# Mutations in a minibinder against ComFB

The target is the bacterial late competence development protein ComFB.

Target sequence: MILDTDIHNFYEHLVLKEIEKQGLNQKLNSEQMADLCCLTLNQLPSHYIRHDVDMIYFLTDAKRTEMENNVIASLKQAREKVKNAPPAQS

Starting binder sequence: SRMMRLLMAEARRRGYGSPEFFRVLREGLRNVRANADIWGSKSDEELIRLIVEAAVREYRRRRAAQ

All structures and effects on binding described here come from computed models of the complex, not from measurement.

## Trial 1

With p.Glu27Leu/p.Asp37Gly, binding is expected to fall sharply relative to the starting binder, which remains the working design. Both sites lie in binder helix 2. Glu27 only grazes target Tyr57, whereas Asp37 hydrogen-bonds to target His13 and forms salt bridges with Lys17 and Arg64. Losing that network is a plausible cause, but the variant cannot be placed reliably on the target and the mutations are not separated.

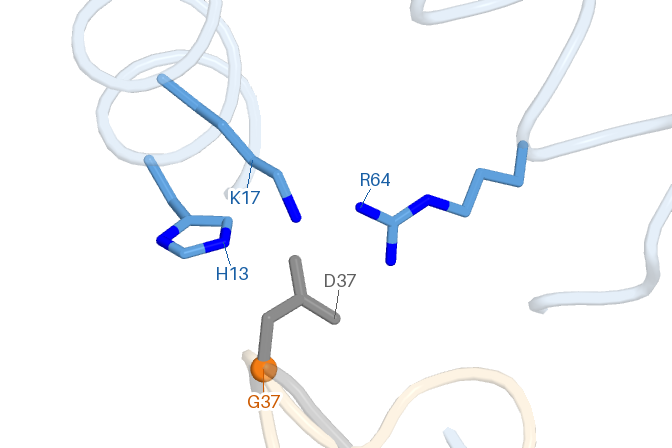
p.Asp37Gly overlaid on the earlier pose, with the old side chain gray, the new residue orange and target His13, Lys17 and Arg64 blue. The close-ups each come from a single predicted structure, whose polar contacts are dashed; only those that persist from model to model count as bonds in the text.

## Trial 2

If p.Ala34Asn were made, binding would probably be unchanged. In helix 2, a marginal contact with target Asp61 becomes a hydrogen bond, whose benefit may be offset by stripping water from the polar groups. Ala34 stays.

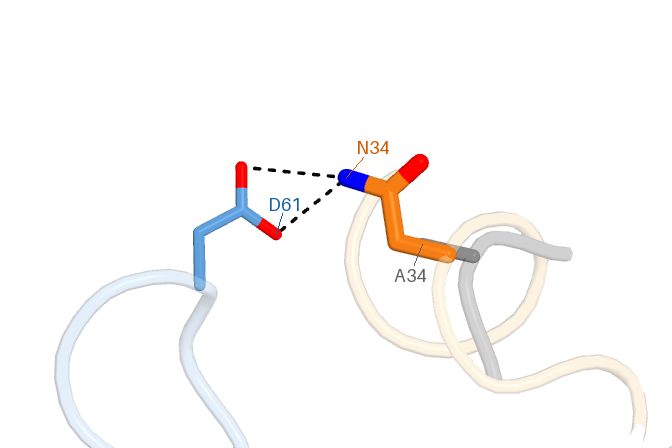
p.Ala34Asn beside target Asp61.

## Trial 3

Predicted binding strength for p.Glu27Arg/p.Ile38Val is level with the working design, so neither mutation is kept. Binder position 27 still only brushes target Tyr57 despite the charge reversal, and the smaller Val38 preserves the hydrophobic contact with target Phe10.

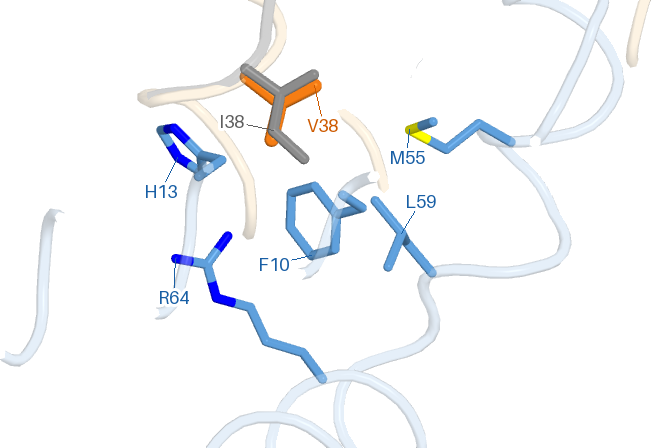
p.Ile38Val with target Phe10, His13, Met55, Leu59 and Arg64.

## Trial 4

With p.Arg57Ala, binding is expected to stay level, and the mutation is not adopted. Truncating this helix 3 arginine removes its contact with target Val53 and its salt bridge to Asp54. That bridge appears dispensable, although new contacts, including binder Leu50 against target Asp52, may compensate.

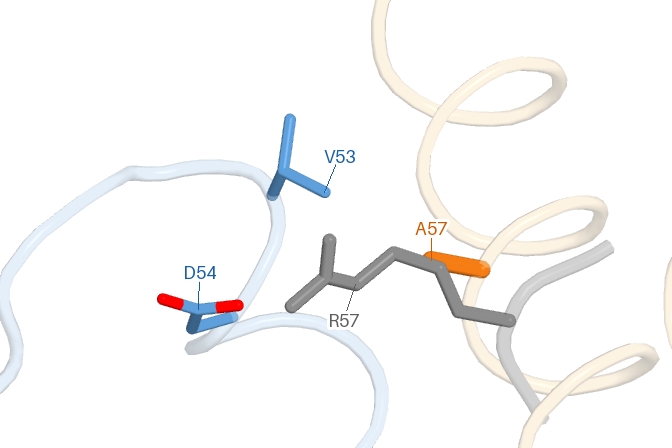
p.Arg57Ala with target Val53 and Asp54.

## Trial 5

If p.Glu58Met were made, binding would probably be unaffected. Either side chain rests against target Tyr57 from helix 3, suggesting that the contact does not depend on charge. Glu58 is retained.

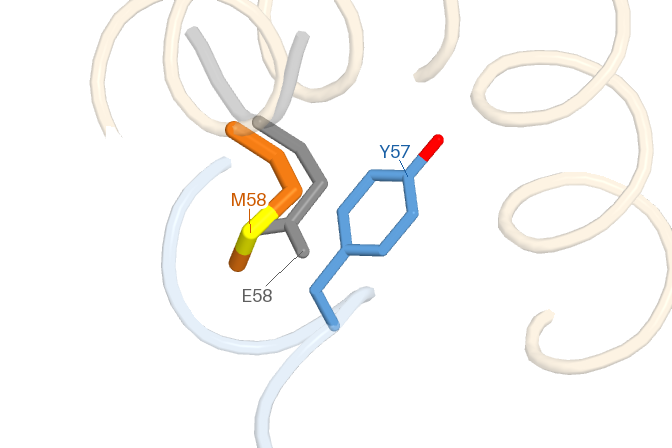
p.Glu58Met beside target Tyr57.

## Trial 6

Predicted binding for p.Asn35Gly is weaker than for the working design, which stands. Asn35, in helix 2, lies against target Leu59 and hydrogen-bonds to Arg64; glycine keeps only a faint contact with Arg64. These losses probably explain the decline, and glycine may also loosen the helix.

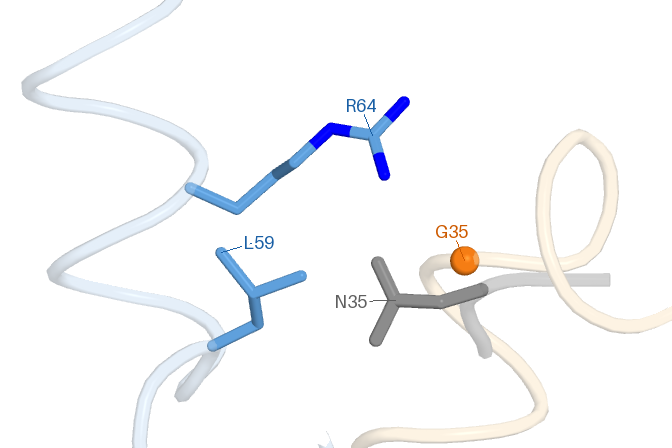
p.Asn35Gly with target Leu59 and Arg64.

## Trial 7

With p.Asp37Thr, binding is expected to decrease, so Asp37 stays. Threonine touches target Lys17 but loses the His13 hydrogen bond and the salt bridges to Lys17 and Arg64. This basic patch appears to favor a carboxylate, consistent with trial 1.

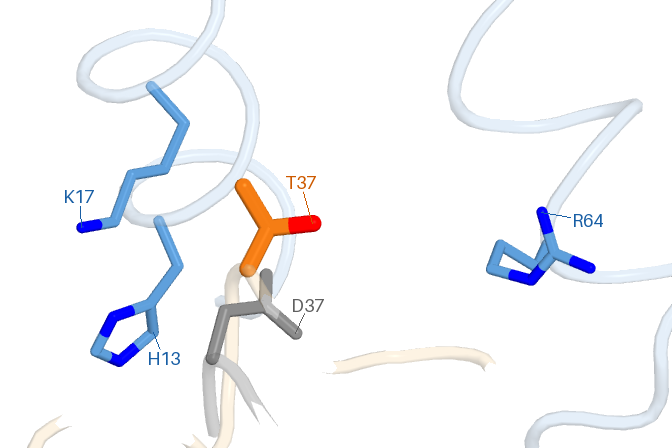
p.Asp37Thr with target His13, Lys17 and Arg64.

## Trial 8

If p.Ile38Phe were made, binding would probably improve, and this variant becomes the working design. Where isoleucine engages target Phe10, phenylalanine also reaches His13 and Met55. The broad ring likely fills the space between these target helices more completely. Nearby, binder Asn31 gains contact with target Leu59 and Thr60, while Asn35 eases away from Leu59.

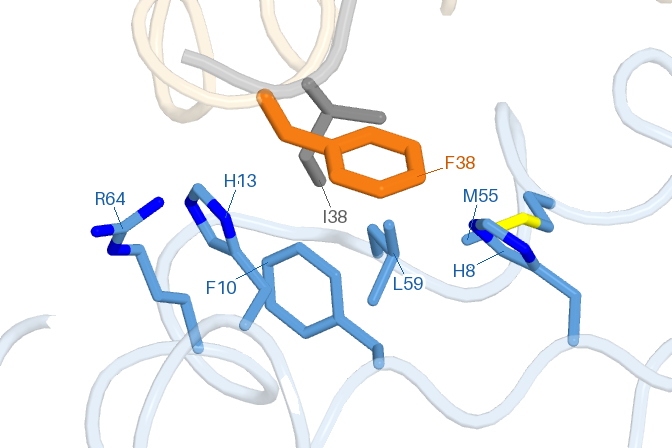
p.Ile38Phe with target residues including Phe10, His13 and Met55.

## Trial 9

Predicted binding strength for p.Val56Met matches the working design. Neither residue at this helix 3 position makes a lasting target contact, and Val56 is kept.

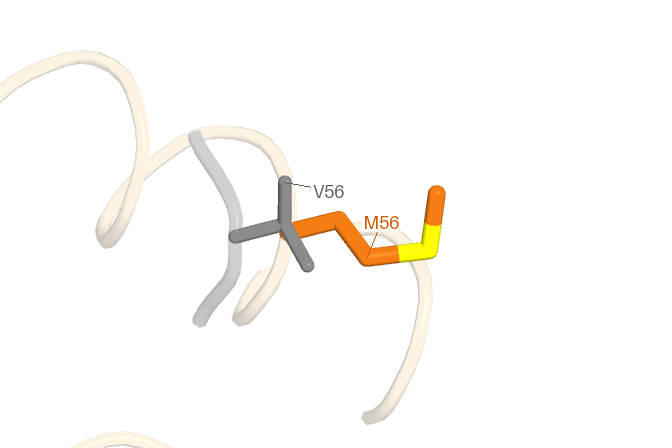
p.Val56Met, with no target residue close enough to draw.

## Trial 10

With p.Arg62Gln, binding is expected to hold steady. Glutamine gives up only a glancing contact between binder helix 3 and target Tyr57, which seems to matter little. Arg62 remains.

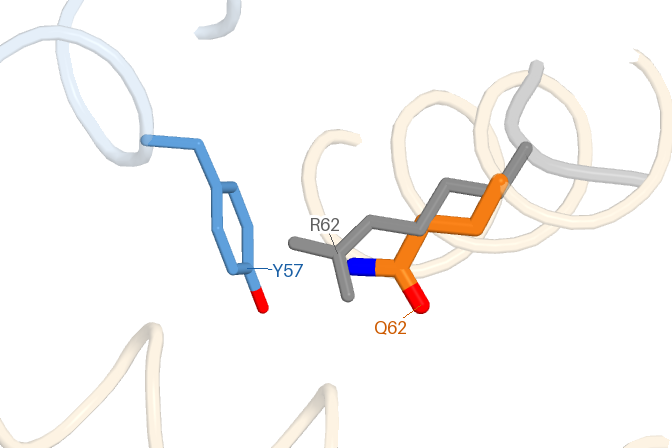
p.Arg62Gln near target Tyr57.

## Trial 11

If p.Phe38Leu/p.Leu50Asp were made, binding would probably be severely compromised, and both are discarded. Leu38 keeps target Phe10 but exchanges His13 and Met55 for Lys17 and Arg64. In helix 3, Leu50 lightly contacts target Asp52, Val53 and Ile56; Asp50 sits against Val53, bringing charge to a partly hydrophobic, already acidic surface. Binder Asn35 also loses a hydrogen bond to the backbone of target Leu59. Either mutation could be responsible.

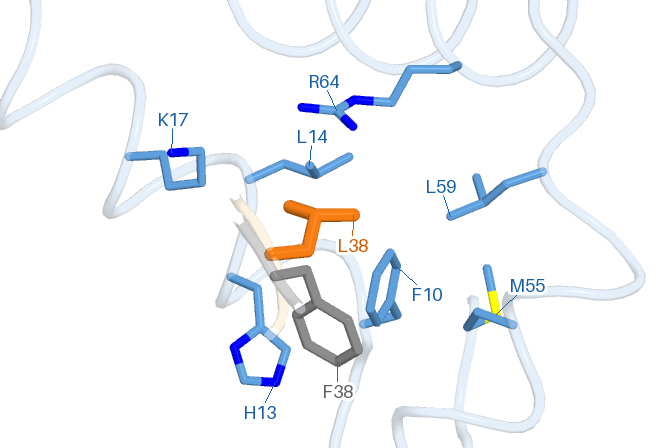
p.Phe38Leu with target residues including Phe10, His13, Lys17, Met55 and Arg64.

## Trial 12

Predicted binding for p.Glu27Phe is about equal to the working design, so Glu27 stays. The new ring makes fuller contact with target Tyr57, but binder Asn31 loses its contacts with target Leu59 and Thr60, possibly cancelling any gain.

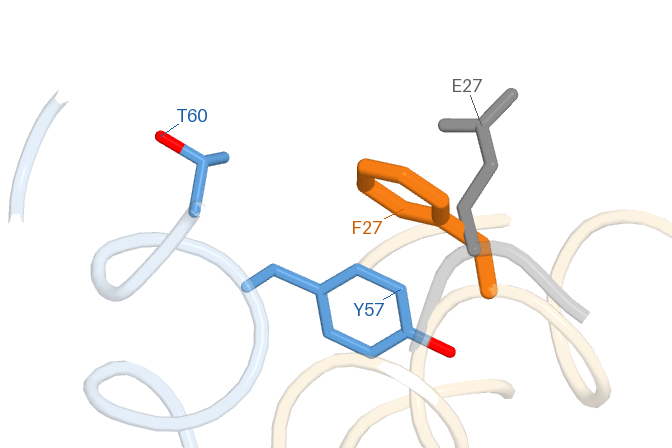
p.Glu27Phe with target Tyr57 and Thr60.

## Trial 13

With p.Glu53Gln, binding is expected to remain level, and the mutation is set aside. This helix 3 residue loosens its contact with target Val53, suggesting that neither the contact nor the charge contributes much.

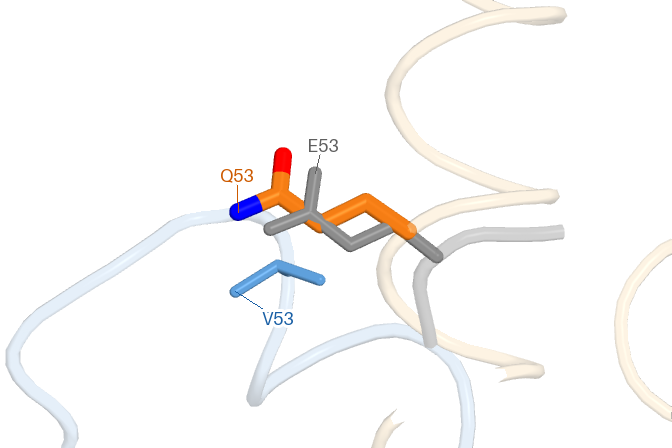
p.Glu53Gln beside target Val53.

## Trial 14

If p.Leu50Tyr were made, binding would probably weaken, so Leu50 is retained. Tyrosine leans on target Val53, while binder Asp37 loses its hydrogen bond to target His13 and binder Asn31 shifts from target Leu59 and Thr60 toward Ile56. The bulkier ring may nudge the binder out of register.

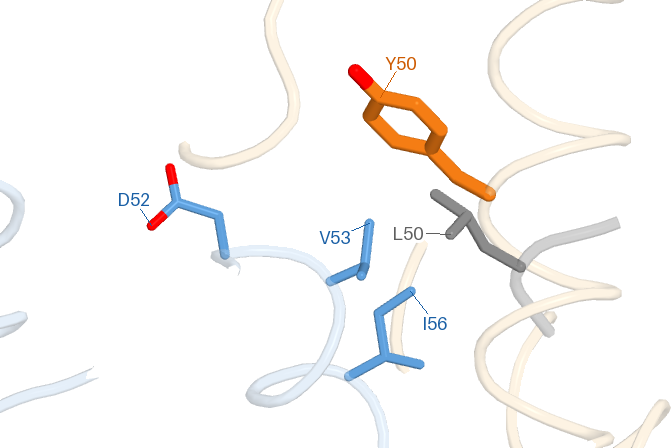
p.Leu50Tyr with target Asp52, Val53 and Ile56.

## Trial 15

Predicted binding for p.Asn31Leu is stronger than for the working design, and the mutation is carried forward alongside Phe38. In helix 2, Asn31 hydrogen-bonds to the backbone of target Ile56 and touches Leu59 and Thr60. Leucine instead nestles against Tyr57 and Thr60. Burying a nonpolar side chain here apparently outweighs the lost hydrogen bond.

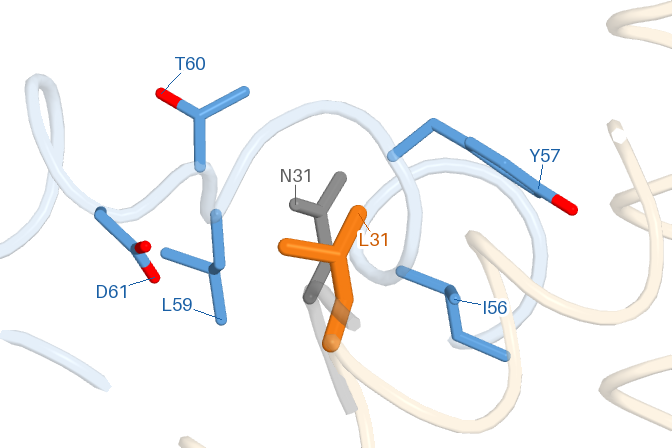
p.Asn31Leu with target Ile56, Tyr57, Leu59, Thr60 and Asp61.

## Trial 16

With p.Leu31Val, binding is expected to drop steeply, so Leu31 stays. Valine contacts target Ile56 instead of Tyr57 and Thr60, and binder Asn35 loses its hydrogen bond to the backbone of target Leu59. Hydrophobicity alone seems insufficient: the position probably needs leucine's reach, and valine's branching near the backbone suits a helix less well.

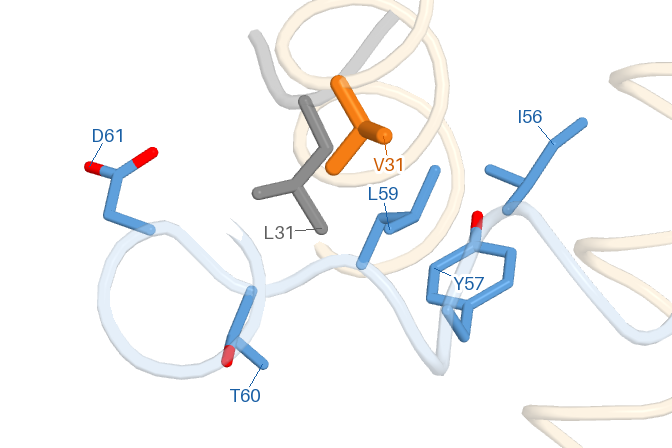
p.Leu31Val with target Ile56, Tyr57, Leu59, Thr60 and Asp61.

## Trial 17

If p.Arg30Gln/p.Ala55Gln were made, binding would probably suffer greatly, and neither is kept. In helix 2, Gln30 forfeits the salt bridge to target Asp61. In helix 3, Gln55 hydrogen-bonds to target Tyr57, which alanine simply abuts, but the backbone hydrogen bonds from binder Val24 and Gly28 to that tyrosine disappear. Crowding around Tyr57 and the lost bridge are both plausible causes.

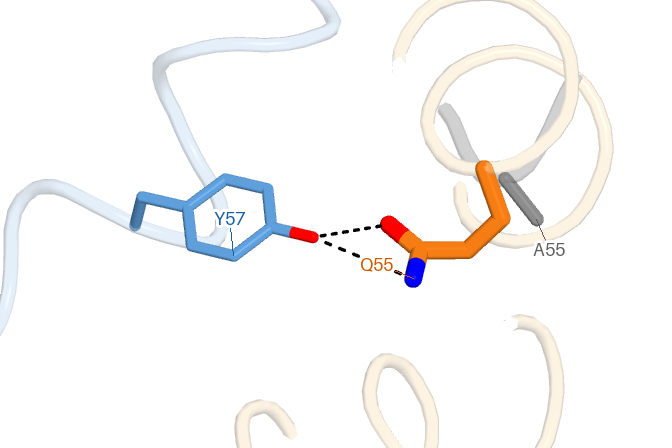
p.Ala55Gln beside target Tyr57, with the old binder overlaid on the new pose.

## Trial 18

Predicted binding strength for p.Leu6Glu is level with the working design. This helix 1 position makes no persistent target contact with either residue, and Leu6 is retained.

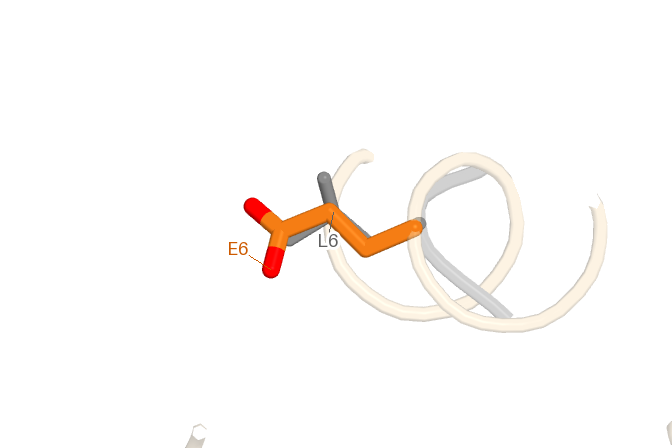
p.Leu6Glu, with no target residue within drawing range.

## Trial 19

With p.Gly28Ala/p.Ala34Tyr, binding is expected to increase, and both helix 2 mutations join the working design. Ala28 presses against target Tyr57 in place of glycine's backbone hydrogen bond, while binder Val24 and Ala55 lose their nonpolar contacts with that ring. Tyr34 lies along target Asp61 and Arg64, which alanine scarcely reaches. Added contact area and alanine's helix preference may both help, but the contributions are not isolated.

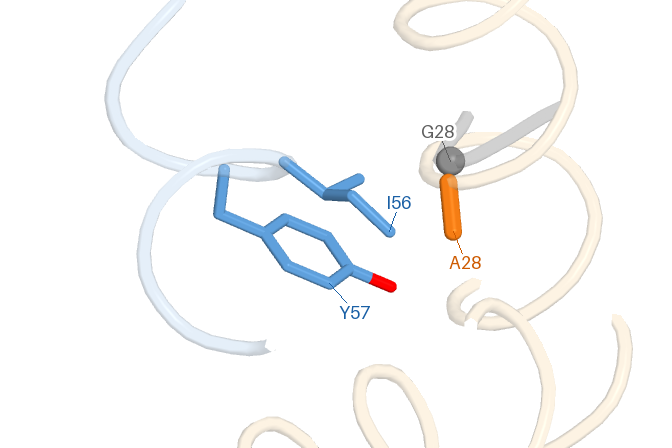
p.Gly28Ala with target Ile56 and Tyr57.

## Final design

The best design carries p.Gly28Ala/p.Asn31Leu/p.Ala34Tyr/p.Ile38Phe. It is predicted to bind far better than the starting binder, with a confidently modelled interface.

Final binder sequence: SRMMRLLMAEARRRGYGSPEFFRVLREALRLVRYNADFWGSKSDEELIRLIVEAAVREYRRRRAAQ

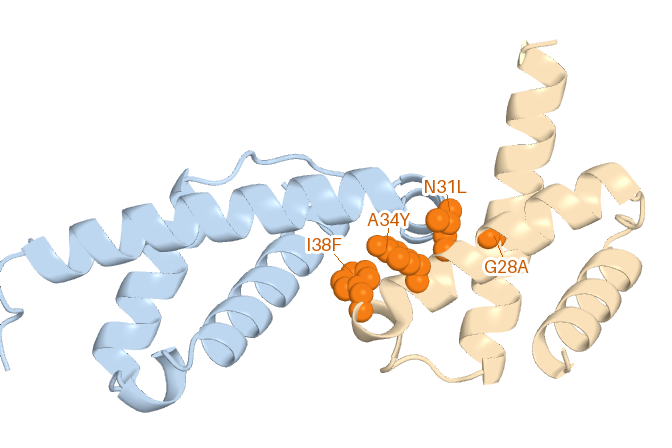
The final complex, with the target pale blue, the binder pale orange and side chains that differ from the start as orange spheres.

## What the target favors

The predictions favor an interface carried mainly by binder helix 2. Its nonpolar side chains are an aromatic ring at position 38 against target Phe10 and His13, and leucine at 31 against target Ile56 and Tyr57, with binder Val32 and Trp39 also covering Ile56. Ala28 and Tyr34 are favored as a pair. The preferred polar residues are Asp37, facing target His13, Lys17 and Arg64, and Asn35, bonding to target Arg64 and the Leu59 backbone. Binder Arg30 bridges to target Asp61, though its value is not tested alone.

The models disfavor glycine at binder position 35, loss of the carboxylate at 37, valine at 31 and tyrosine at 50. Charge at 50 and a larger residue at 55 are also suspect, on evidence from paired mutations only. The single substitutions tried at binder positions 6, 27, 53, 56, 57, 58 and 62 leave predicted binding essentially unchanged.